Researcher: The target is a carrier domain-containing protein from Actinomycetes, possibly just one domain of it. What site does this 74-residue minibinder face?

Target: MLHSTGMTDQLMASPRSERRTVLEEIVVAEFKTALLMPDDEELPLEDSFFELGMTSLLLTMVKQRLEERLGRGISSTALFNQPTVERLTDHLASDVLADVFEAN

Starting binder: SEPVRRLYRAVDFAKRKLDDSVIKTIGKALVNFGKGNREEAQKYIDELKRSESEEVRAFGVLAEELLREIEAEN

Here is the predicted structure of the unmutated complex.
């Protein structure tokens, strides 16, 4: 482990099979805050978040918050190339947090 | 960026504590600011600053300050 935060510790404490779901919940929560969505409203995970009302300001908020929680840099380009929560979560799991997802 | 972090915290607070109609106005301000429509964003900020609710007015003042700081960073 190169970097550990409370969130990455939480992910590694979860069984491997549950880590993707835990990460997705984290990402969903941050997008809901930026979009001012009620906590109990379902966020469409496969729709472009730009079609849901994301702008560069709101996306910067989500990026910085995720970077703080994960202790990892996230490329702005990755956010534009992965324009759905589902794709962004996959990118985070397979690239940004590959070490966390491989850990026992 | 510190003002972006503070804006996030203010937005998170507002989402949890303020009426849905106020949340809608905040959303319009932020969306217009993000699109570069500063004059339109300011109209919604001014609406918040004229609210009968002290809490909503305080959010409007804080949001205005933070958005100016964010603009100055760019």
């Amino acid at each position: 482990m190169l970097h550990s935060t409370g969130m990455t510790d939480q992910l590694m404490a979860s069984p491997r099979s549950e880590r993707r779901t835990v990460l997705e919940e984290i990402v969903v929560a941050e997008f809901k805050t930026a979009l001012l969505m009620p906590d109990d409203e379902e966020l469409p995970l496969e729709d472009s978040f730009f079609e849901l009302g994301m702008t560069s300001l709101l996306l910067t908020m989500v990026k910085q918050r995720l970077e703080e929680r994960l202790g990892r840099g996230i490329s702005s380009t990755a956010l534009f190339n992965q324009p759905t929560v589902e794709r962004l979560t996959d990118h985070l799991a397979s690239d940004v947090l590959a070490d966390v997802f491989e850990a026992n | 960026s510190e003002p972006v972090r503070r804006l996030y915290r203010a937005v998170d607070f507002a989402k949890r504590k303020l009426d849905d109609s106020v949340i809608k106005t905040i959303g319009k301000a932020l969306v217009n600011f993000g699109k570069g429509n500063r004059e339109e964003a300011q109209k919604y900020i001014d609406e918040l600053k004229r609210s009968e609710s002290e809490e909503v007015r305080a959010f409007g003042v804080l949001a205005e300050e933070l958005l100016r700081e964010i603009e100055a960073e760019n």

Modeller: A largely helical surface, where the target's hydrophobic L36, L57, L58 and M61 are bordered by charged D39, R65 and E68. All structures and changes in binding here are predictions, not measurements. Each mutant is compared with the parent sequence, the best design so far.

Researcher: What happens with K15I and K35R?

Modeller: Binder K15, in helix 1, forms a salt bridge with target D39 and a hydrogen bond to the M37 backbone. Binder K35, in helix 2, grazes target T55. The mutant ranks lower and has no reliable pose. Isoleucine cannot make lysine's polar contacts, a plausible cause, though the replacements aren't separated.

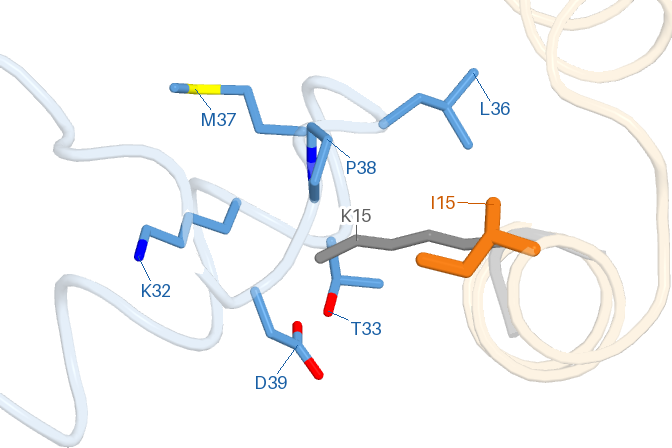
K15I beside target M37 and D39, with the old side chain gray, the new one orange and target residues blue. The close-ups each come from a single predicted structure, whose polar contacts are dashed; only those that persist from model to model count as bonds in the text.

Researcher: And G27R, where the helix 2 glycine only brushes target L36?

Modeller: It ranks far higher and becomes the parent sequence. Arginine lies against target L35 and L36 and hydrogen-bonds to the backbones of L35 and L52. Its length probably lets it reach carbonyls that glycine cannot, outweighing some packing lost by binder K15.

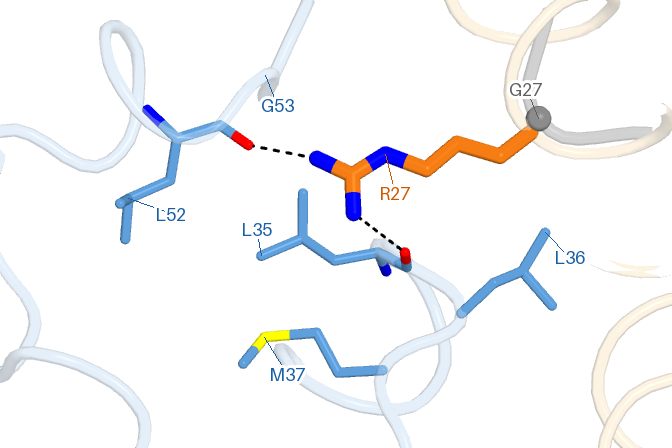
G27R with target L35, L36 and L52.

Researcher: What about V4I with Y8S, both in helix 1?

Modeller: Binder V4 rests on target T60, M61 and Q64, while Y8 covers target T33, M61 and R65 and hydrogen-bonds to E30. The pair is computed to be strongly unfavorable. Isoleucine keeps valine's partners. Serine touches target M61 and bonds to R65 but loses T33 and E30, so the missing ring may be poorly compensated.

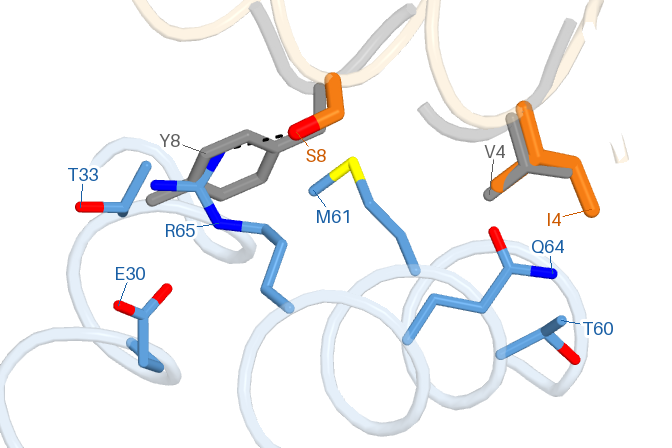
Y8S and V4I among target E30, T33, M61 and R65.

Researcher: How do L7F and R27K fare?

Modeller: Binder L7, in helix 1, contacts target L57 and M61, and R27 holds the two backbone bonds. This mutant ranks far lower. No dependable pose emerges to explain it, but phenylalanine may crowd the patch, and lysine lacks arginine's broad array of hydrogen-bond donors.

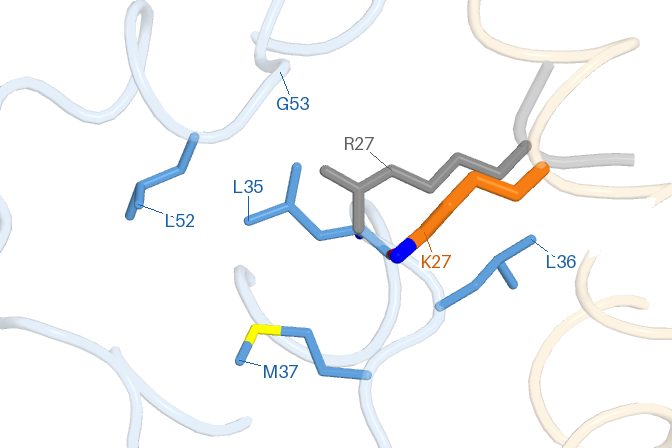
R27K near target L35 and L52.

Researcher: Suppose V4I comes with I23K, at a helix 2 position touching target L36.

Modeller: That is computed to be favorable, and both are carried forward. Each position keeps its partners, while binder V11 gains target T33 and binder K15 gains target K32 and T33. The fit may be snugger, but neither replacement can be credited alone.

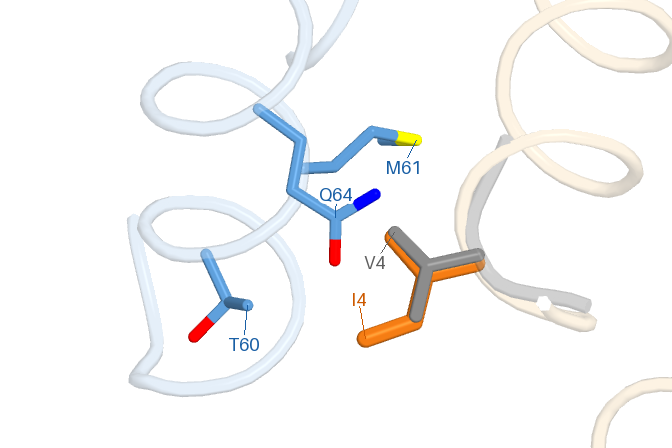
V4I against target T60, M61 and Q64.

Researcher: What do K15L and G34A do?

Modeller: Binder K15 pairs with target D39, and G34, in helix 2, skims target T55, S56 and L57. The mutant ranks far lower. The binder shifts, with leucine on target L36 and alanine on target G53. Losing the charge or adding bulk at a close approach could be responsible.

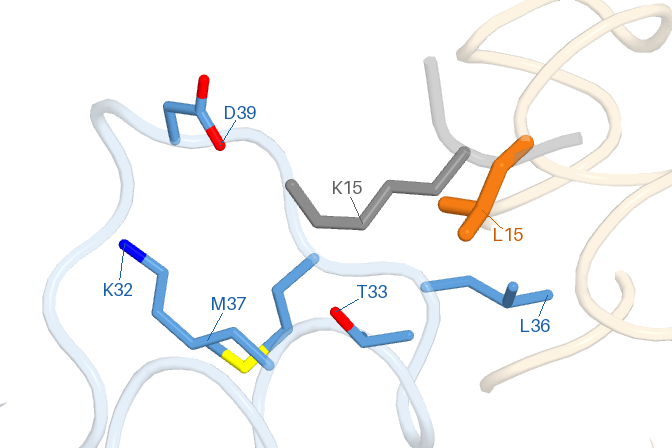
K15L with target L36, M37 and D39.

Researcher: And G34Q together with R5H, where the helix 1 arginine forms a salt bridge to target E68?

Modeller: They are computed to be very unfavorable. Histidine has no lasting contact, and glutamine meets target M54 and T55 in a displaced pose. The lost bridge may matter, or a side chain at binder position 34 may push the helix away.

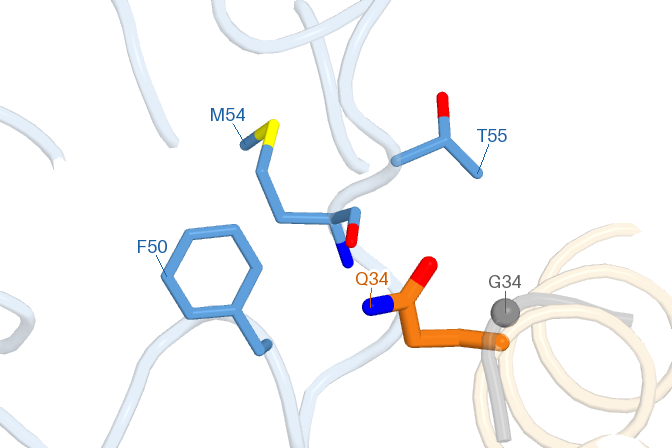
G34Q beside target F50, M54 and T55.

Researcher: What comes of Y8L with R27E?

Modeller: Binder Y8 now hydrogen-bonds to target E30 and R65, and binder R27 to the target backbone. The result ranks far lower, with no trustworthy placement. Leucine's side chain cannot hydrogen-bond, and glutamate would offer negative charge to carbonyl oxygens, so either could hurt.

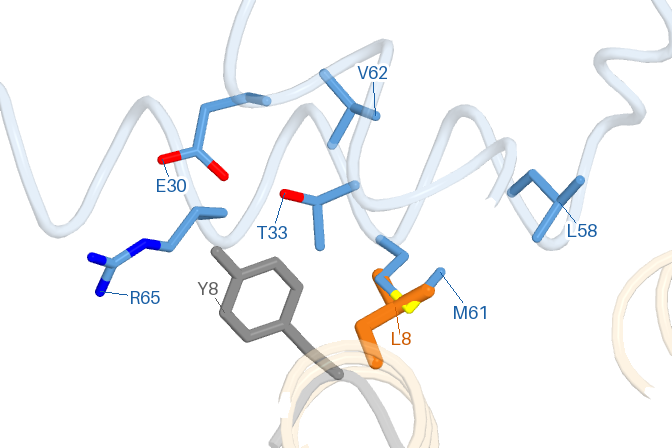
Y8L near target E30, M61 and R65.

Researcher: Take E2T, K15R and F33N together.

Modeller: Binder E2, in helix 1, has no stable partner, K15 bridges to target D39, and F33, in helix 2, leans on target L57. The combination is computed to be strongly unfavorable. The pose moves: threonine stays free, arginine touches target T33 without the bridge, and asparagine grazes target T55. Lost hydrophobic cover may add to the lost charge pairing.

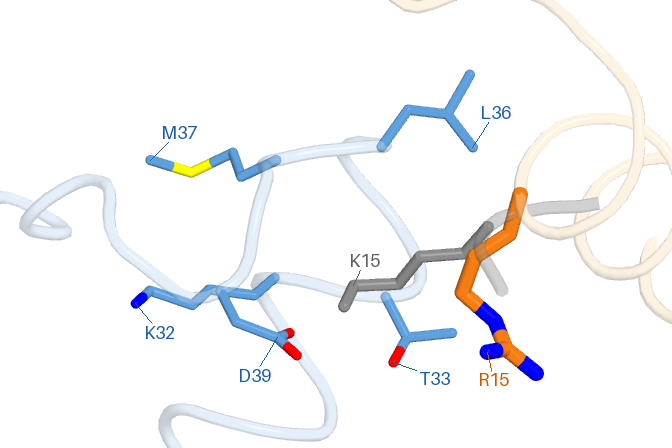
K15R with target T33, M37 and D39.

Researcher: What about K15F alone, replacing the lysine that reaches target M37 and D39?

Modeller: It ranks far lower, and the binder cannot be placed with confidence. This isolates position 15, suggesting that a hydrophobic ring is no substitute for a flexible, charged side chain at this polar edge.

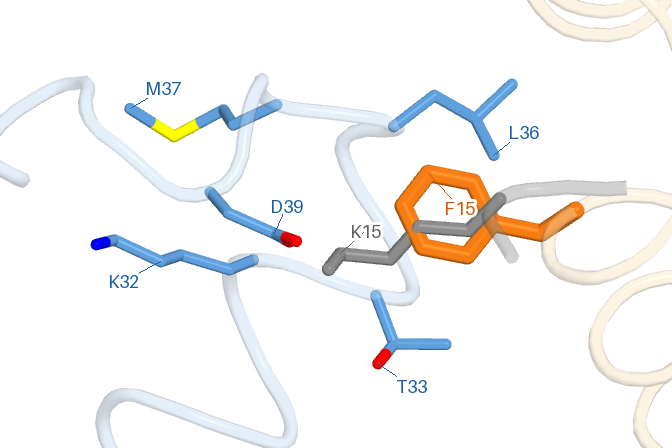
F15 from the K15F replacement beside target M37 and D39.

Researcher: And R5G with K15R, changing the residues that pair with target E68 and D39?

Modeller: This mutant ranks far below the parent sequence. Glycine only brushes target Q64. Arginine keeps the bridge to target D39 but lacks the M37 backbone bond. It may fit less well than lysine, or glycine may loosen helix 1.

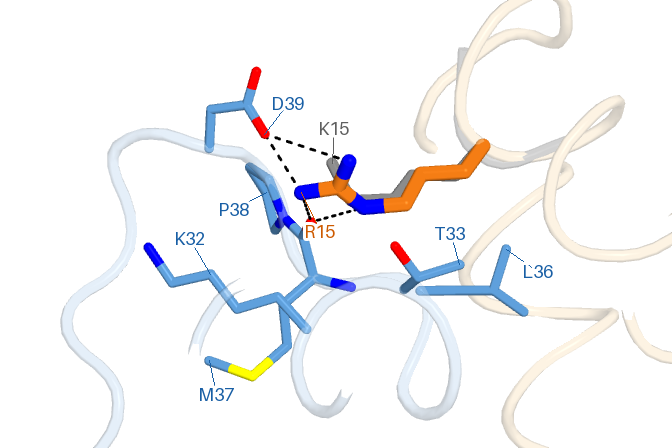
K15R among target T33, M37 and D39.

Researcher: How do R5Y, Y8N and K35R compare?

Modeller: Binder R5 pairs with target E68, Y8 bonds to target E30 and R65, and K35 skims target T55. The trio ranks higher and becomes the parent sequence. Tyrosine lies against target Q64 and bonds to it through its own backbone. Asparagine hydrogen-bonds to target Q64, R65 and the M61 backbone, while the new arginine stays peripheral. Binder D12 also gains a bridge to target R65, though that appears in the Y8S mutant too. The richer hydrogen-bond network may explain the gain, but no replacement is isolated.

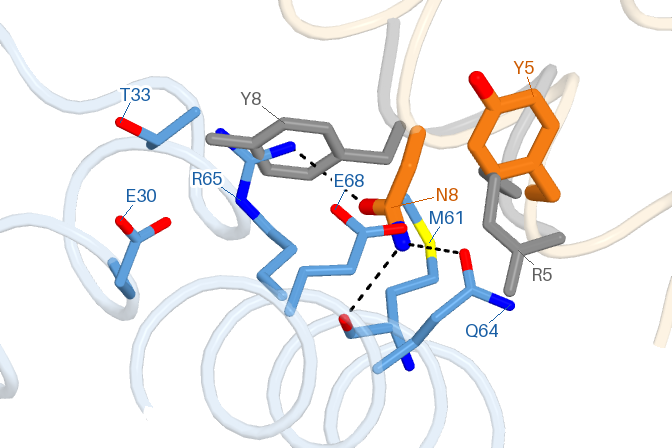
Y8N and R5Y with target M61, Q64, R65 and E68.

Researcher: What of S21E, at a helix 2 position with no persistent target contact?

Modeller: It ranks about level, so the parent sequence stays. Glutamate finds no partner either, which probably explains the indifference.

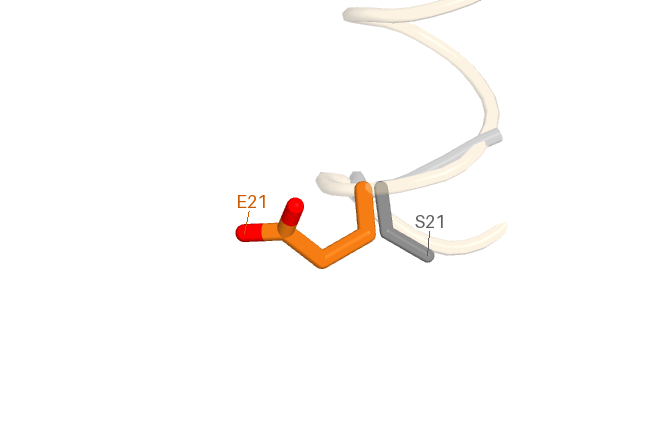
S21E, with no target residue near enough to draw.

Researcher: And R27G, where arginine now touches target L35 and bonds to the L52 backbone?

Modeller: The reversal is computed to be unfavorable. Glycine merely grazes target L36, and binder L30 loses target L57. Together with G27R, this supports a contribution from arginine's reach in two different backgrounds.

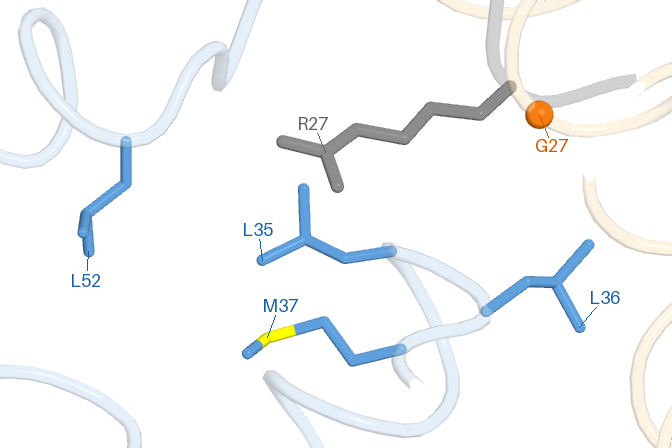
R27G near target L35, L36 and L52.

Researcher: What happens with G34S and R35T, where both old residues lightly touch the region around target T55?

Modeller: The pair ranks lower. Serine bonds to the target's F50 backbone and meets G53, while threonine brushes target E51. The binder shifts, and its Y5 and N8 lose bonds to target Q64 and M61, apparently a poor trade.

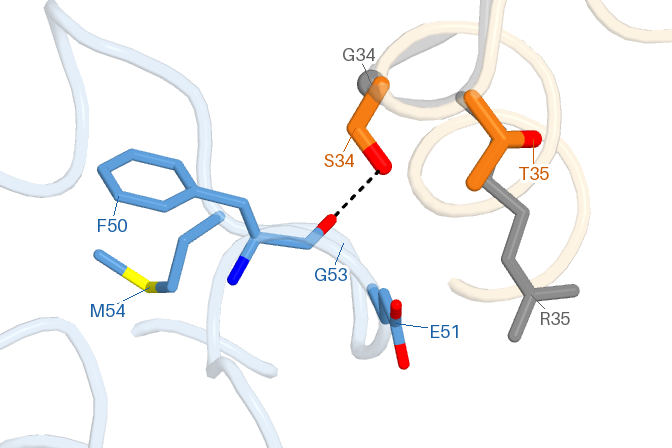
G34S and R35T beside target F50, E51 and G53.

Researcher: Binder L30, in helix 2, sits on target L57 and L58. How does L30M do?

Modeller: It is computed to be highly unfavorable. Methionine contacts target L35 instead, and the pose slides, costing helix 1 hydrogen bonds. Leucine's branched shape seems to matter beyond its hydrophobicity.

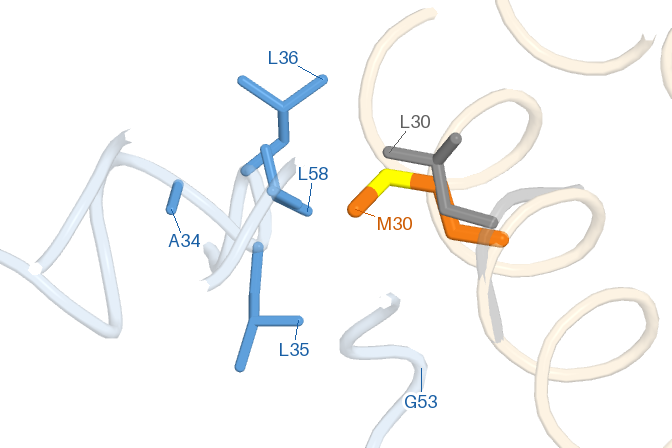
L30M with target L35, L36 and L58.

Researcher: And L30V, facing the same two target leucines?

Modeller: That ranks far lower as well. Valine scarcely reaches target L58, and binder I4 and Y5 lose target Q64. Although branched, valine is probably too short, and it suits helices less well.

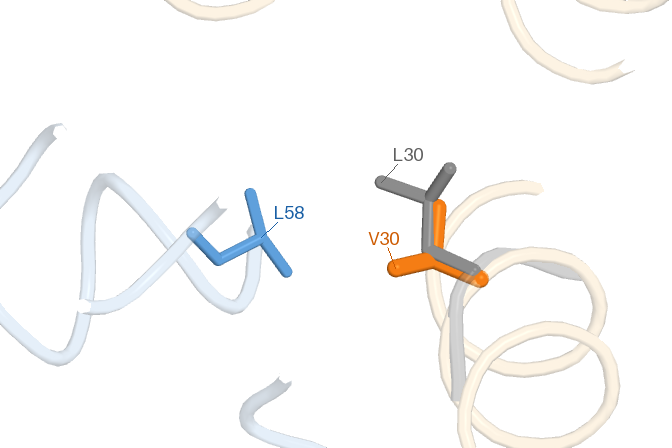
L30V beside target L58.

Researcher: What about Y5K, K15F and G34V?

Modeller: Binder Y5 contacts target Q64, K15 pairs with target D39, and G34 lies close to target T55. The mutant ranks far lower and yields no credible pose. K15F is heavily penalized alone in an earlier parent sequence, so it may suffice here.

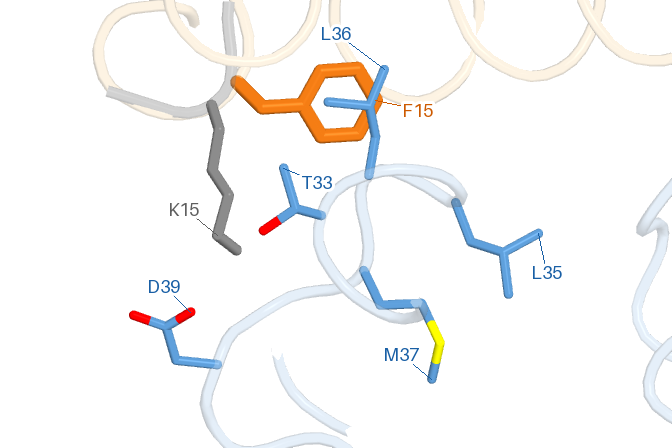
K15F near target T33 and D39.

Researcher: And L67E, at a helix 4 leucine that just reaches target L57?

Modeller: It is computed to be strongly unfavorable. Glutamate makes no lasting target contact, and helix 1 loses bonds to target Q64 and M61. So slight an original contact hardly explains this; the charge may disturb the binder's own packing.

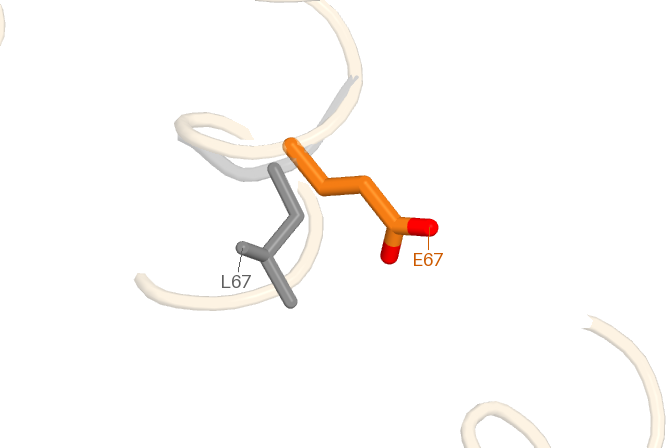
L67E, with no target residue close enough to show.

Researcher: Which design ranks highest overall?

Modeller: The one carrying V4I, R5Y, Y8N, I23K, G27R and K35R. It ranks far above the start, and its interface is confidently predicted.

Its sequence: SEPIYRLNRAVDFAKRKLDDSVKKTIRKALVNFGRGNREEAQKYIDELKRSESEEVRAFGVLAEELLREIEAEN

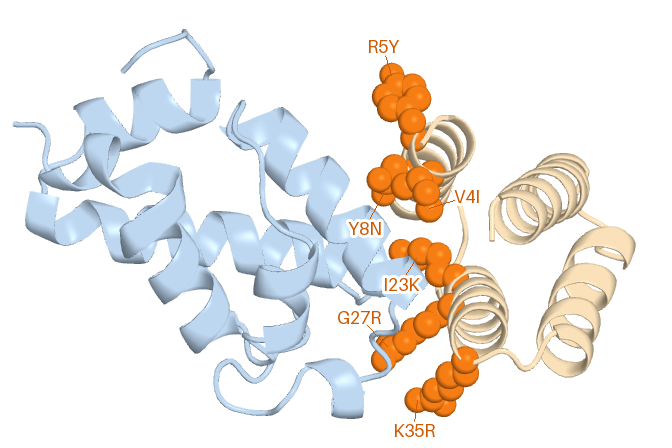
The whole final complex, with the target pale blue, the binder pale orange and side chains that differ from the start as orange spheres.

Researcher: What does this target want from a binder?

Modeller: The predictions favor a hydrophobic center, with binder I4, L7 and V11 against target M61, binder I26 against target L36, and binder L30 and F33 around target L57 and L58. At position 30, leucine is much preferred to methionine or valine.

Around that center, they favor arginine at binder position 27 to reach the target backbone, and lysine at 15 to pair with target D39. Binder Y5 and N8 make polar contacts around target Q64 and R65, although their support comes only as a set with binder R35, just as I4's comes with K23.

They argue against hydrophobic residues at binder position 15, removing the arginine at 27 and placing an acid at 67. Glycine is the safest choice at 34, since every mutant that enlarges it ranks lower and shifts or loses its pose, though each also carries other replacements.